A binder for this site on a copper chaperone from Pseudomonadota had to satisfy several kinds of chemistry at once. Acidic and basic side chains called for polar partners, while histidine and tyrosine rings, small alanines and a glycine in a loop offered surface to cover. Covering such a mixture is difficult, because polar groups that lose their water generally need new hydrogen bonds in return.

Target sequence: MTRFLVDDMHCDHCAGAIRRAVQALDPALQVTVDLPAHRVEVDGEPADPAAIARAIREAGYTPQPLAD

The starting design was a 94-residue minibinder: STAGLSASDREELESFERQARIIGEDLEEYVDEPDFTDEDLASFDQRLRNIRRRLREEERGDASEETLEYMRRALEGLERAMRRERRRYRRRRQ

Computed backbone of the complex, before any changes:
């Protein structure tokens, strides 16, 4: 499970955009978005966390990896 | 044609162009939805600010002038698309 803080994620459509971006990388990834907490959790057998962060950044957001 | 760019510059350019394309495609996808609001549109303004900032960081870095020109062109295309979609949104709400 890979987790990110995304402070510039402010709207309902942001969650959808991020989910689409991560699943375009790998459709098997399971994406959970907590909009009030500005948190994205990605579960599954992923590409490395850097690839997921890059996908979120390319969607136009600023992801910060969370250690735990 | 980007064949003359370094591998590092080409990778950064492709990533930048993907970012611009994704932002534009998302706006086109969402702007006509009945639950799209001014807050959603403001979120796209923030995404535009983020890619503008990325370009400024690239301009201060080691990217070639040719690479930067491709990035500027992609950003200009995105900005034009954003203006077009904002107008569509405003007309729909009238």
């Amino acid at each position: 499970m890979t987790r990110f803080l995304v402070d510039d994620m402010h709207c309902d459509h942001c969650a959808g955009a991020i989910r689409r971006a991560v699943q375009a990388l790998d459709p098997a990834l399971q994406v959970t978005v907590d909009l009030p907490a500005h948190r994205v959790e990605v579960d599954g057998e992923p590409a490395d966390p850097a690839a997921i962060a890059r996908a979120i950044r390319e969607a136009g957001y600023t992801p910060q990896p969370l250690a735990d | 044609s980007t064949a003359g760019l370094s591998a590092s510059d080409r990778e950064e350019l492709e990533s930048f162009e993907r970012q611009a394309r994704i932002i534009g495609e998302d706006l086109e996808e969402y702007v006509d939805e009945p639950d799209f609001t001014d807050e959603d549109l403001a979120s796209f303004d923030q995404r535009l600010r983020n890619i503008r900032r990325r370009l400024r960081e690239e301009e201060r870095g080691d990217a070639s002038e040719e690479t930067l020109e491709y990035m500027r062109r992609a950003l200009e295309g995105l900005e034009r698309a954003m203006r077009r979609e904002r107008r569509r949104y405003r007309r729909r709400r009238q």

All structures and outcomes here were computed, so better and worse describe predictions and not measured affinities. Each design made one substitution in the parent sequence, meaning the best sequence up to that point.

## Design 1: p.Gln19Tyr

Gln19, in the binder's first helix, rested against target Glu58. Binding after p.Gln19Tyr was predicted to be much weaker, and the parent sequence stood. The variant could not be placed reliably on the target. A rigid ring may have been hard to fit here, though no contacts were available to confirm that.

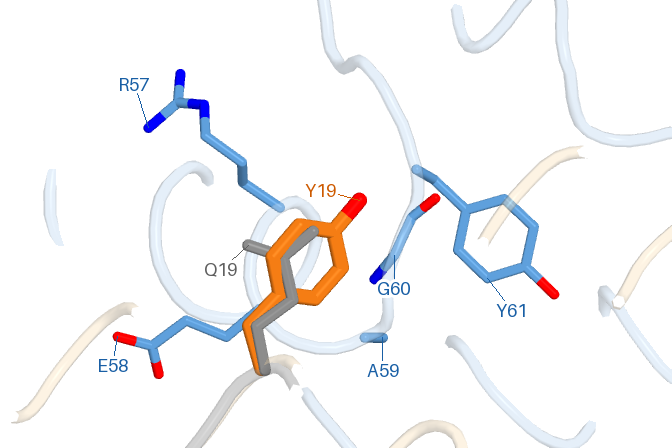
The p.Gln19Tyr variant overlaid on the earlier pose, with the old side chain gray, the new one orange, and target Arg57, Glu58, Ala59, Gly60 and Tyr61 blue. These views use one predicted model apiece and draw its polar contacts as dashes; a bond that most other predictions lack is treated as absent in the text.

## Design 2: p.Asn50Tyr

From the binder's second helix, Asn50 hydrogen-bonded to target Asp8 and the backbone of target Gly60. Per the model, p.Asn50Tyr probably lowered affinity sharply, and it was dropped. No trustworthy arrangement of the complex emerged. Tyrosine was plausibly too bulky to stand in for a short amide so near the target's backbone.

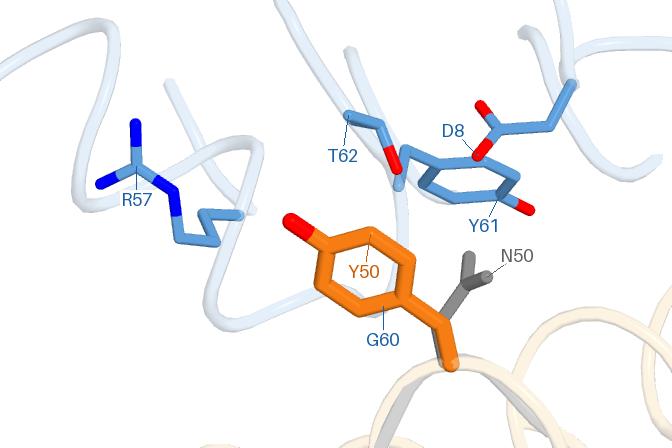
The p.Asn50Tyr variant overlaid on the earlier pose, near target Asp8, Gly60 and Thr62.

## Design 3: p.Tyr30Trp

Tyr30, in the binder's first helix, lay against target His13. The model's output for p.Tyr30Trp was improved binding, and this variant became the parent sequence. Trp30 kept the His13 contact and also reached target Ala17, while binder Asn50 gained a hydrogen bond to target Thr62. The broader indole ring probably covered this patch of the target's helix more fully.

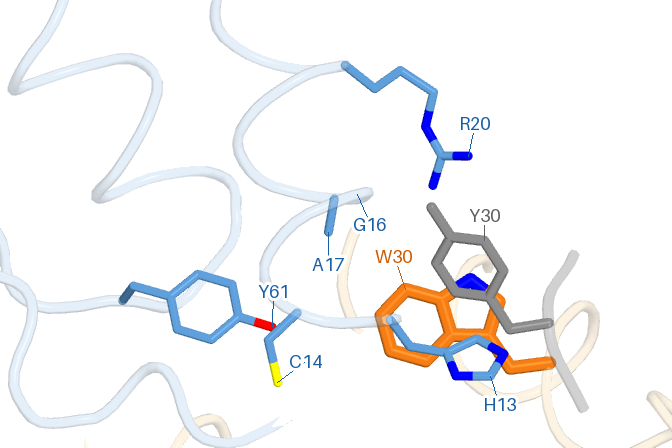
The p.Tyr30Trp substitution beside target His13, Ala17 and Arg20.

## Design 4: p.Phe44Ala

Phe44, in the binder's second helix, had no lasting contact with the target. Set against the parent sequence, the p.Phe44Ala variant showed superior predicted binding, so Ala44 was carried forward with Trp30.

Alanine made no lasting contact either. Elsewhere, binder Ile22 lost touch with target Glu58, binder Gln46 with target Asp8, and binder Asn50 gave up its bond to target Thr62. These changes did not explain the gain, although removing the ring may have let the helices settle differently.

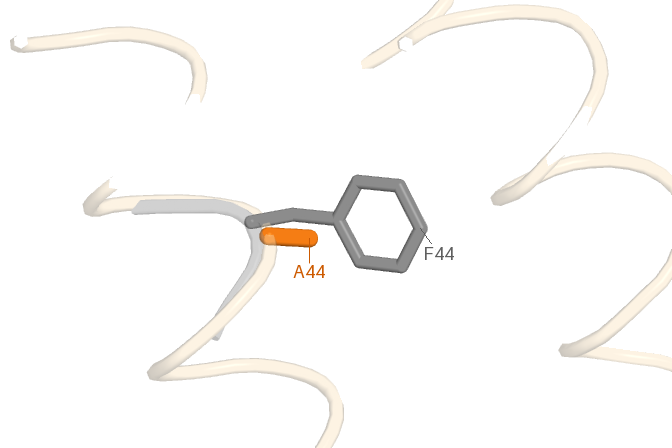
The p.Phe44Ala substitution, with no target residue near enough to draw.

## Design 5: p.Glu33Arg

Glu33, in a binder loop, formed a hydrogen bond with target His13. Owing to p.Glu33Arg, the modelled complex weakened, and glutamate stayed. Arg33 only grazed the histidine. A carboxylate can accept a hydrogen bond from the histidine ring, a role that arginine presumably could not take over.

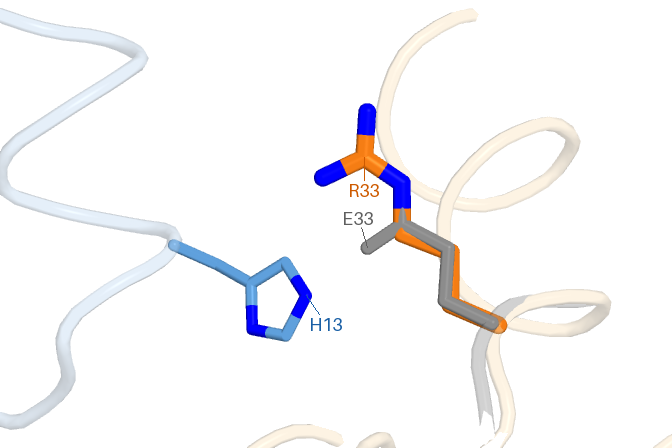
The p.Glu33Arg substitution next to target His13.

## Design 6: p.Glu33Ser

The same binder glutamate, bonded to target His13, was next exchanged for a small, neutral residue. Computed binding after p.Glu33Ser was weaker, leaving the parent sequence in place. Serine made only marginal contact with His13, probably because it was too short. Together with the arginine result, this suggested that glutamate's reach and ability to accept a bond were useful.

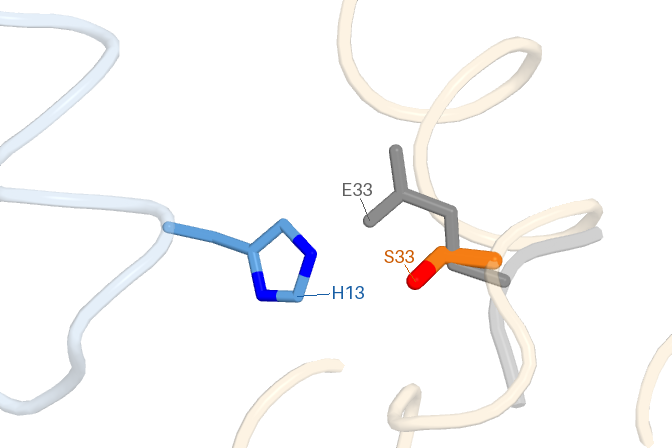
The p.Glu33Ser substitution next to target His13.

## Design 7: p.Trp30Tyr

Binder Trp30, which covered target His13 and Ala17, was returned to tyrosine, now with Ala44 present. According to the model, p.Trp30Tyr probably reduced affinity greatly, so tryptophan remained.

Tyr30 touched His13 and both contacted and hydrogen-bonded to target Arg20, but it missed Ala17. Binder Arg47 also lost its hydrogen bond to target Tyr61. The new polar contact apparently could not make up for the indole's fit.

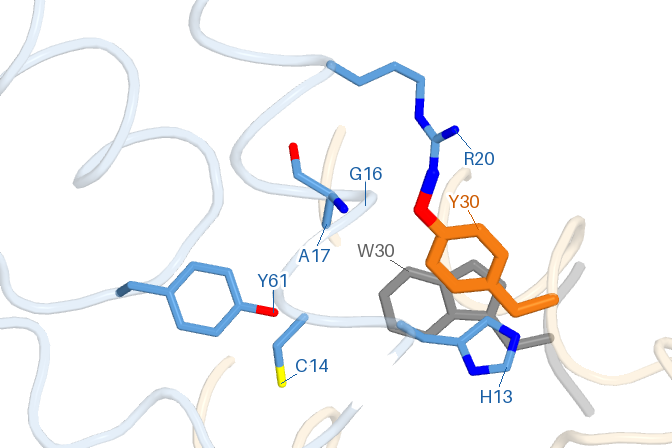
The p.Trp30Tyr substitution among target His13, Ala17, Arg20 and Tyr61.

## Design 8: p.Phe36Asp

Phe36, in a binder loop, only brushed target His13. For p.Phe36Asp, the model reported severely impaired binding, and the substitution was discarded.

Asp36 had no stable target contact. Binder Ile22 regained target Glu58, but binder Trp30 lost target Ala17 and binder Glu33 lost its bond to His13. The phenyl ring may have supported these neighbours, or the added negative charge may have disturbed an already acidic loop.

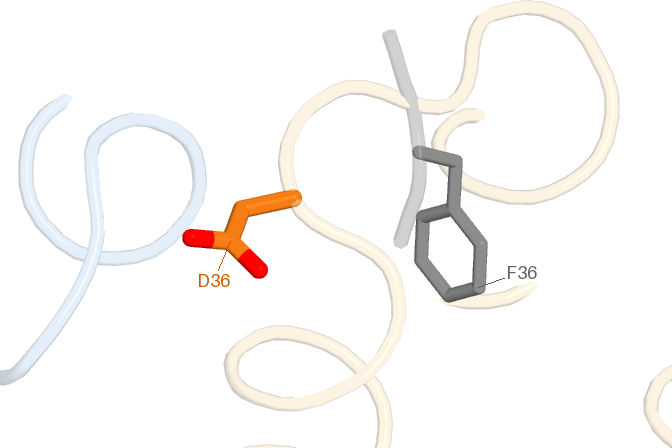
The p.Phe36Asp substitution, with the old binder overlaid on the new pose and no target residue near enough to draw.

## Design 9: p.Arg47Ser

Arg47, in the binder's second helix, lay against target Gly60 and Tyr61 and hydrogen-bonded to Tyr61 and the backbone of target Ala59. Compared with the parent sequence, p.Arg47Ser was nearly indistinguishable in predicted binding and was not adopted.

Ser47 still touched Gly60 and formed a hydrogen bond to its backbone. That bond may have offset the losses, along with the lower cost of holding a short side chain still.

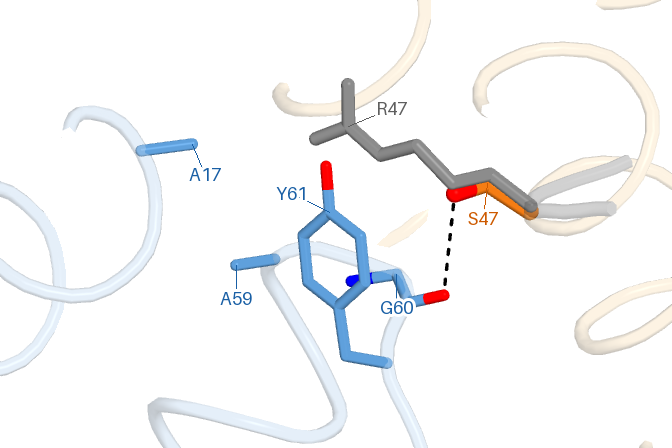
The p.Arg47Ser substitution with target Ala17, Ala59, Gly60 and Tyr61.

## Design 10: p.Asn50Ile

Binder Asn50, bonded to target Asp8 and the Gly60 backbone, gave way to a nonpolar residue of similar size. With p.Asn50Ile, the predicted complex weakened greatly, and asparagine was kept. Ile50 leaned on Asp8 without the hydrogen bonds, probably covering a charged group while offering nothing to replace its water.

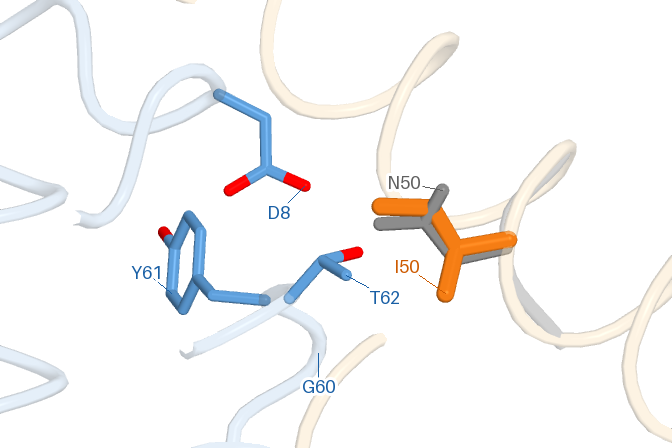
The p.Asn50Ile substitution with target Asp8, Gly60, Tyr61 and Thr62.

## Design 11: p.Asp26Val

Asp26, in the binder's first helix, formed a salt bridge with target Arg20. Binding after p.Asp26Val was expected to be far weaker, and the parent sequence held. The model found no dependable placement for this variant. The likely cost was the charge pairing, which valine cannot provide.

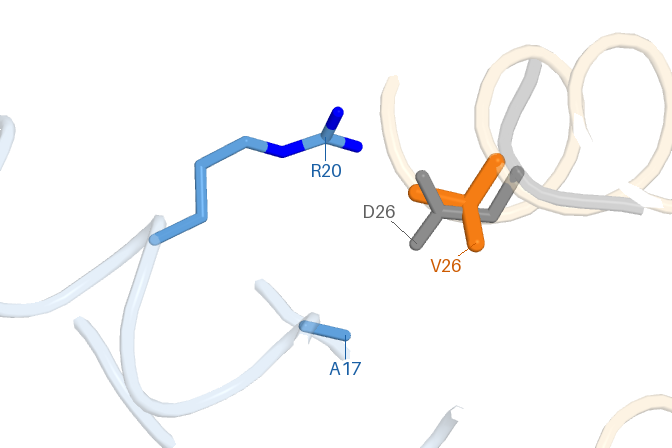
The p.Asp26Val substitution near target Ala17 and Arg20.

## Design 12: p.Trp30Ser

Serine replaced binder Trp30, whose ring spanned target His13 and Ala17. Per the model, p.Trp30Ser probably lowered affinity, and it was set aside.

Ser30 retained contact with His13 but not Ala17, and the bond from binder Arg47 to target Tyr61 disappeared, as it had on the return to tyrosine. Serine cost less than tyrosine, however, so the preference seemed to reflect tryptophan's particular fit more than size alone.

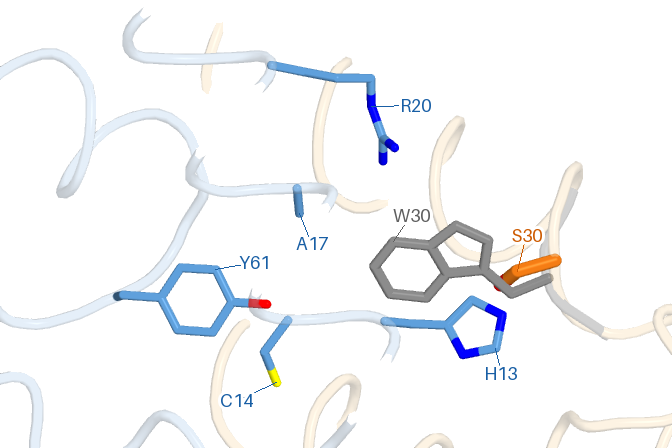
The p.Trp30Ser substitution among target His13, Ala17, Arg20 and Tyr61.

## Design 13: p.Asp26Arg

This design reversed the charge of binder Asp26, the salt-bridge partner of target Arg20. The model's output for p.Asp26Arg was heavily impaired binding, so aspartate stayed.

Arg26 found no lasting partner, plausibly because Arg20 repelled it. Binder Gln19 shifted from target Glu58 to Gly60 and Thr62, and binder Ser43 bonded to the backbone of target Asp8. Meanwhile, binder Ser15 and Arg47 lost their bonds to target Glu58 and Ala59, respectively.

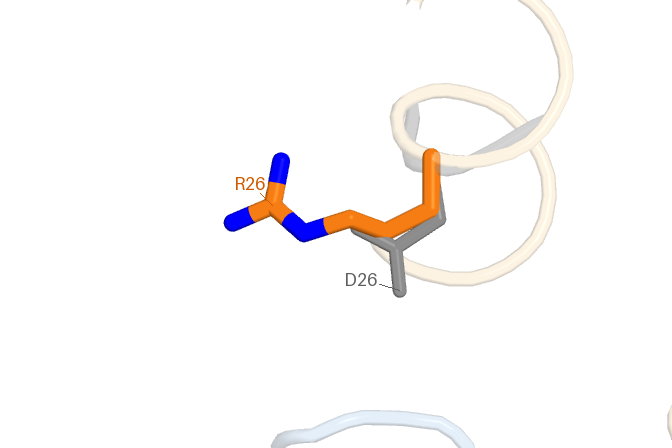
The p.Asp26Arg substitution, with the old binder overlaid on the new pose and no target residue within drawing range.

## Design 14: p.Glu57Arg

Glu57, in the binder's second helix, made only glancing contact with the target's own Arg57. When p.Glu57Arg was set against the parent sequence, computed binding was about the same, and glutamate was retained. The new arginine had no persistent target contact, suggesting that this position was too peripheral for its charge to matter much.

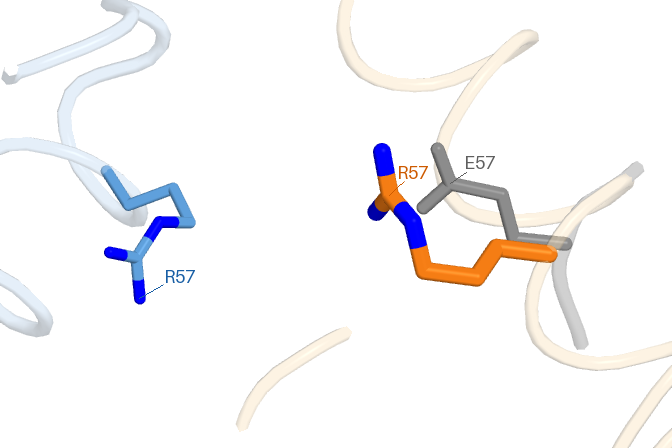
The binder's p.Glu57Arg substitution near target Arg57.

## Design 15: p.Asn50His

Histidine took the place of binder Asn50, which linked target Asp8 and the Gly60 backbone. Owing to p.Asn50His, the modelled complex weakened, and the parent sequence was unchanged.

His50 kept a hydrogen bond to Asp8 and lay against both that residue and target Thr62, while binder Gln46 regained contact with Asp8. The Gly60 bond was missing, however, and the added packing apparently did not compensate.

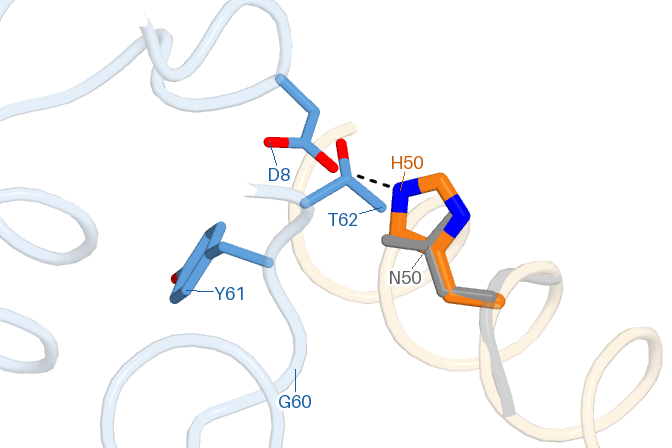
The p.Asn50His substitution with target Asp8, Gly60, Tyr61 and Thr62.

## Design 16: p.Asn50Lys

Lysine put a positive charge where binder Asn50 had bonded to target Asp8 and Gly60. Predicted binding after p.Asn50Lys was weaker, and the substitution was not kept.

Lys50 formed a salt bridge with Asp8 and a hydrogen bond with target Thr62, but none with the Gly60 backbone. Binder Ile22 and Ile23 also lost their respective contacts with target Ala59 and Gly60. The longer side chain may have gained its charge pair at the expense of close fit nearby.

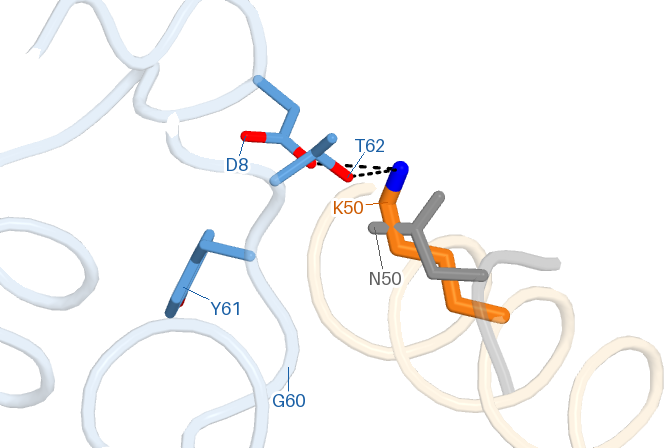
The p.Asn50Lys substitution with target Asp8, Gly60, Tyr61 and Thr62.

## Design 17: p.Asn50Tyr

Tyrosine again replaced binder Asn50, the partner of target Asp8 and Gly60, this time alongside Trp30 and Ala44. The model indicated that p.Asn50Tyr probably cut affinity steeply, and asparagine remained. Once more the complex could not be modelled with confidence, suggesting that the intervening substitutions had made the ring no easier to accommodate.

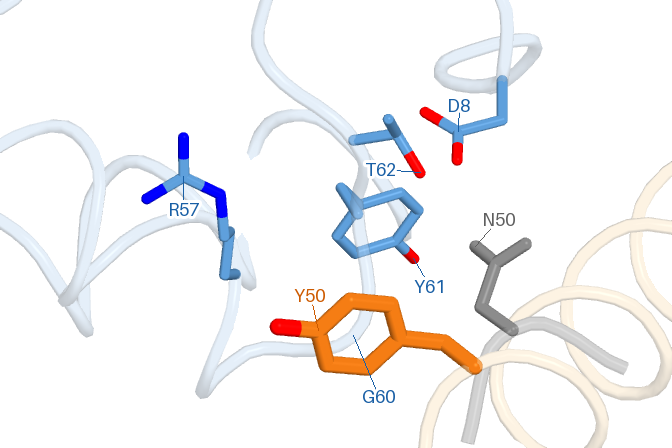
The p.Asn50Tyr substitution with target Asp8, Arg57, Gly60, Tyr61 and Thr62.

## Design 18: p.Ser15His

Ser15, in the binder's first helix, hydrogen-bonded to target Glu58. For p.Ser15His, the model returned strongly impaired binding, and serine was kept. With no reliable bound structure, the cause was uncertain, but an imidazole ring may not have fitted where a small hydroxyl met the carboxylate.

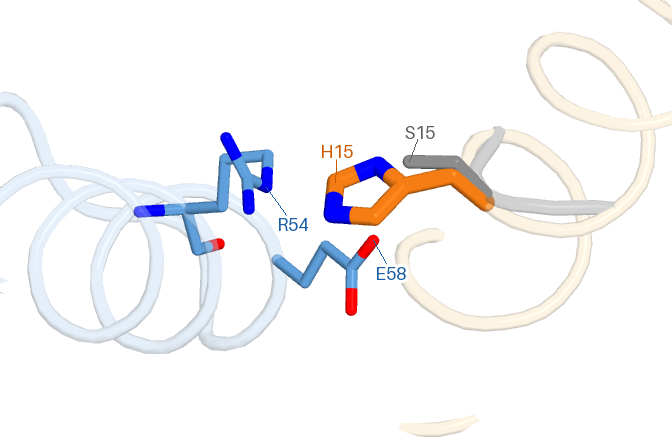
The p.Ser15His variant overlaid on the earlier pose, near target Arg54 and Glu58.

## Design 19: p.Gln19Met

Binder Gln19, resting against target Glu58, was changed to methionine. Set against the parent sequence, p.Gln19Met was superior in predicted binding and was carried forward.

Met19 touched the same glutamate, so the contacts alone did not explain the gain. A flexible, nonpolar chain may have suited the carbon portion of Glu58 better than an amide, while avoiding the rigid bulk of tyrosine.

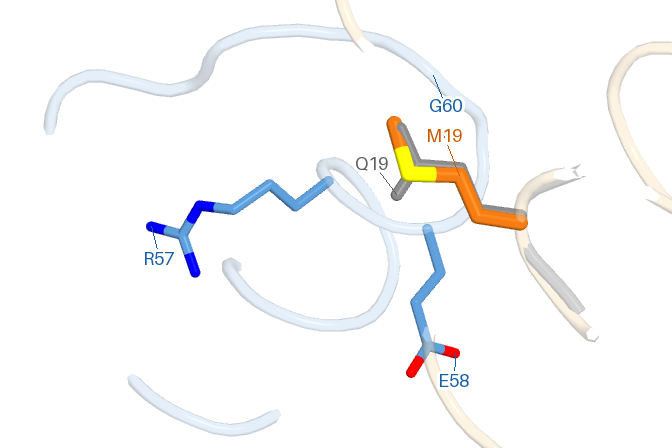
The p.Gln19Met substitution beside target Arg57, Glu58 and Gly60.

## What the target asked of a binder

The best design overall was design 19, which combined p.Gln19Met, p.Tyr30Trp and p.Phe44Ala. Its interface was modelled with confidence, and its predicted binding was far better than that of the starting design.

Final sequence: STAGLSASDREELESFERMARIIGEDLEEWVDEPDFTDEDLASADQRLRNIRRRLREEERGDASEETLEYMRRALEGLERAMRRERRRYRRRRQ

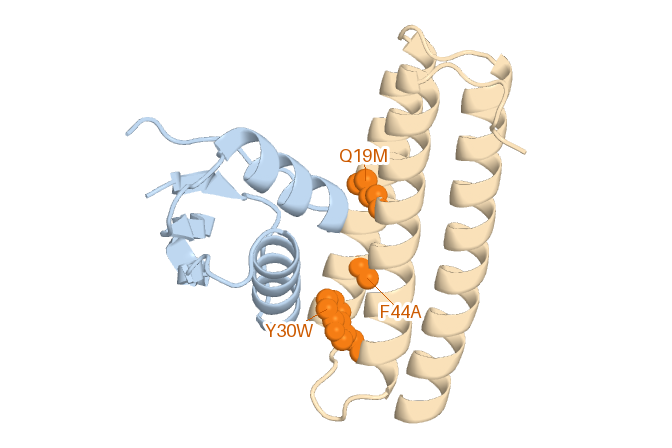
The whole final complex, with the target pale blue, the binder pale orange, and the side chains that differ from the start as orange spheres.

Along the binder's first helix, the predictions favored a small hydroxyl at position 15 and a flexible, nonpolar methionine at 19, both facing target Glu58. They also favored an acid at 26 for target Arg20 and tryptophan at 30 over target His13 and Ala17. In the binder's loop, they preferred glutamate at 33 to bond with His13, and phenylalanine over aspartate at 36. In the second helix, alanine outperformed phenylalanine at 44, and asparagine at 50 beat every alternative tried, probably because its compact amide reached both target Asp8 and the Gly60 backbone.

Binder Arg18 paired with target Glu58, binder Ile22 and Ile23 covered target Ala59 and Gly60, and binder Asp40 met target Cys11 and His13, but these positions were never varied. Binder positions 47 and 57 each tolerated the one substitution tried. Above all, the predictions favored avoiding the rings tried at 15, 19 and 50, nonpolar replacements at 26 and 50, a positive charge at 26, a negative one at 36, and the loss of tryptophan at 30.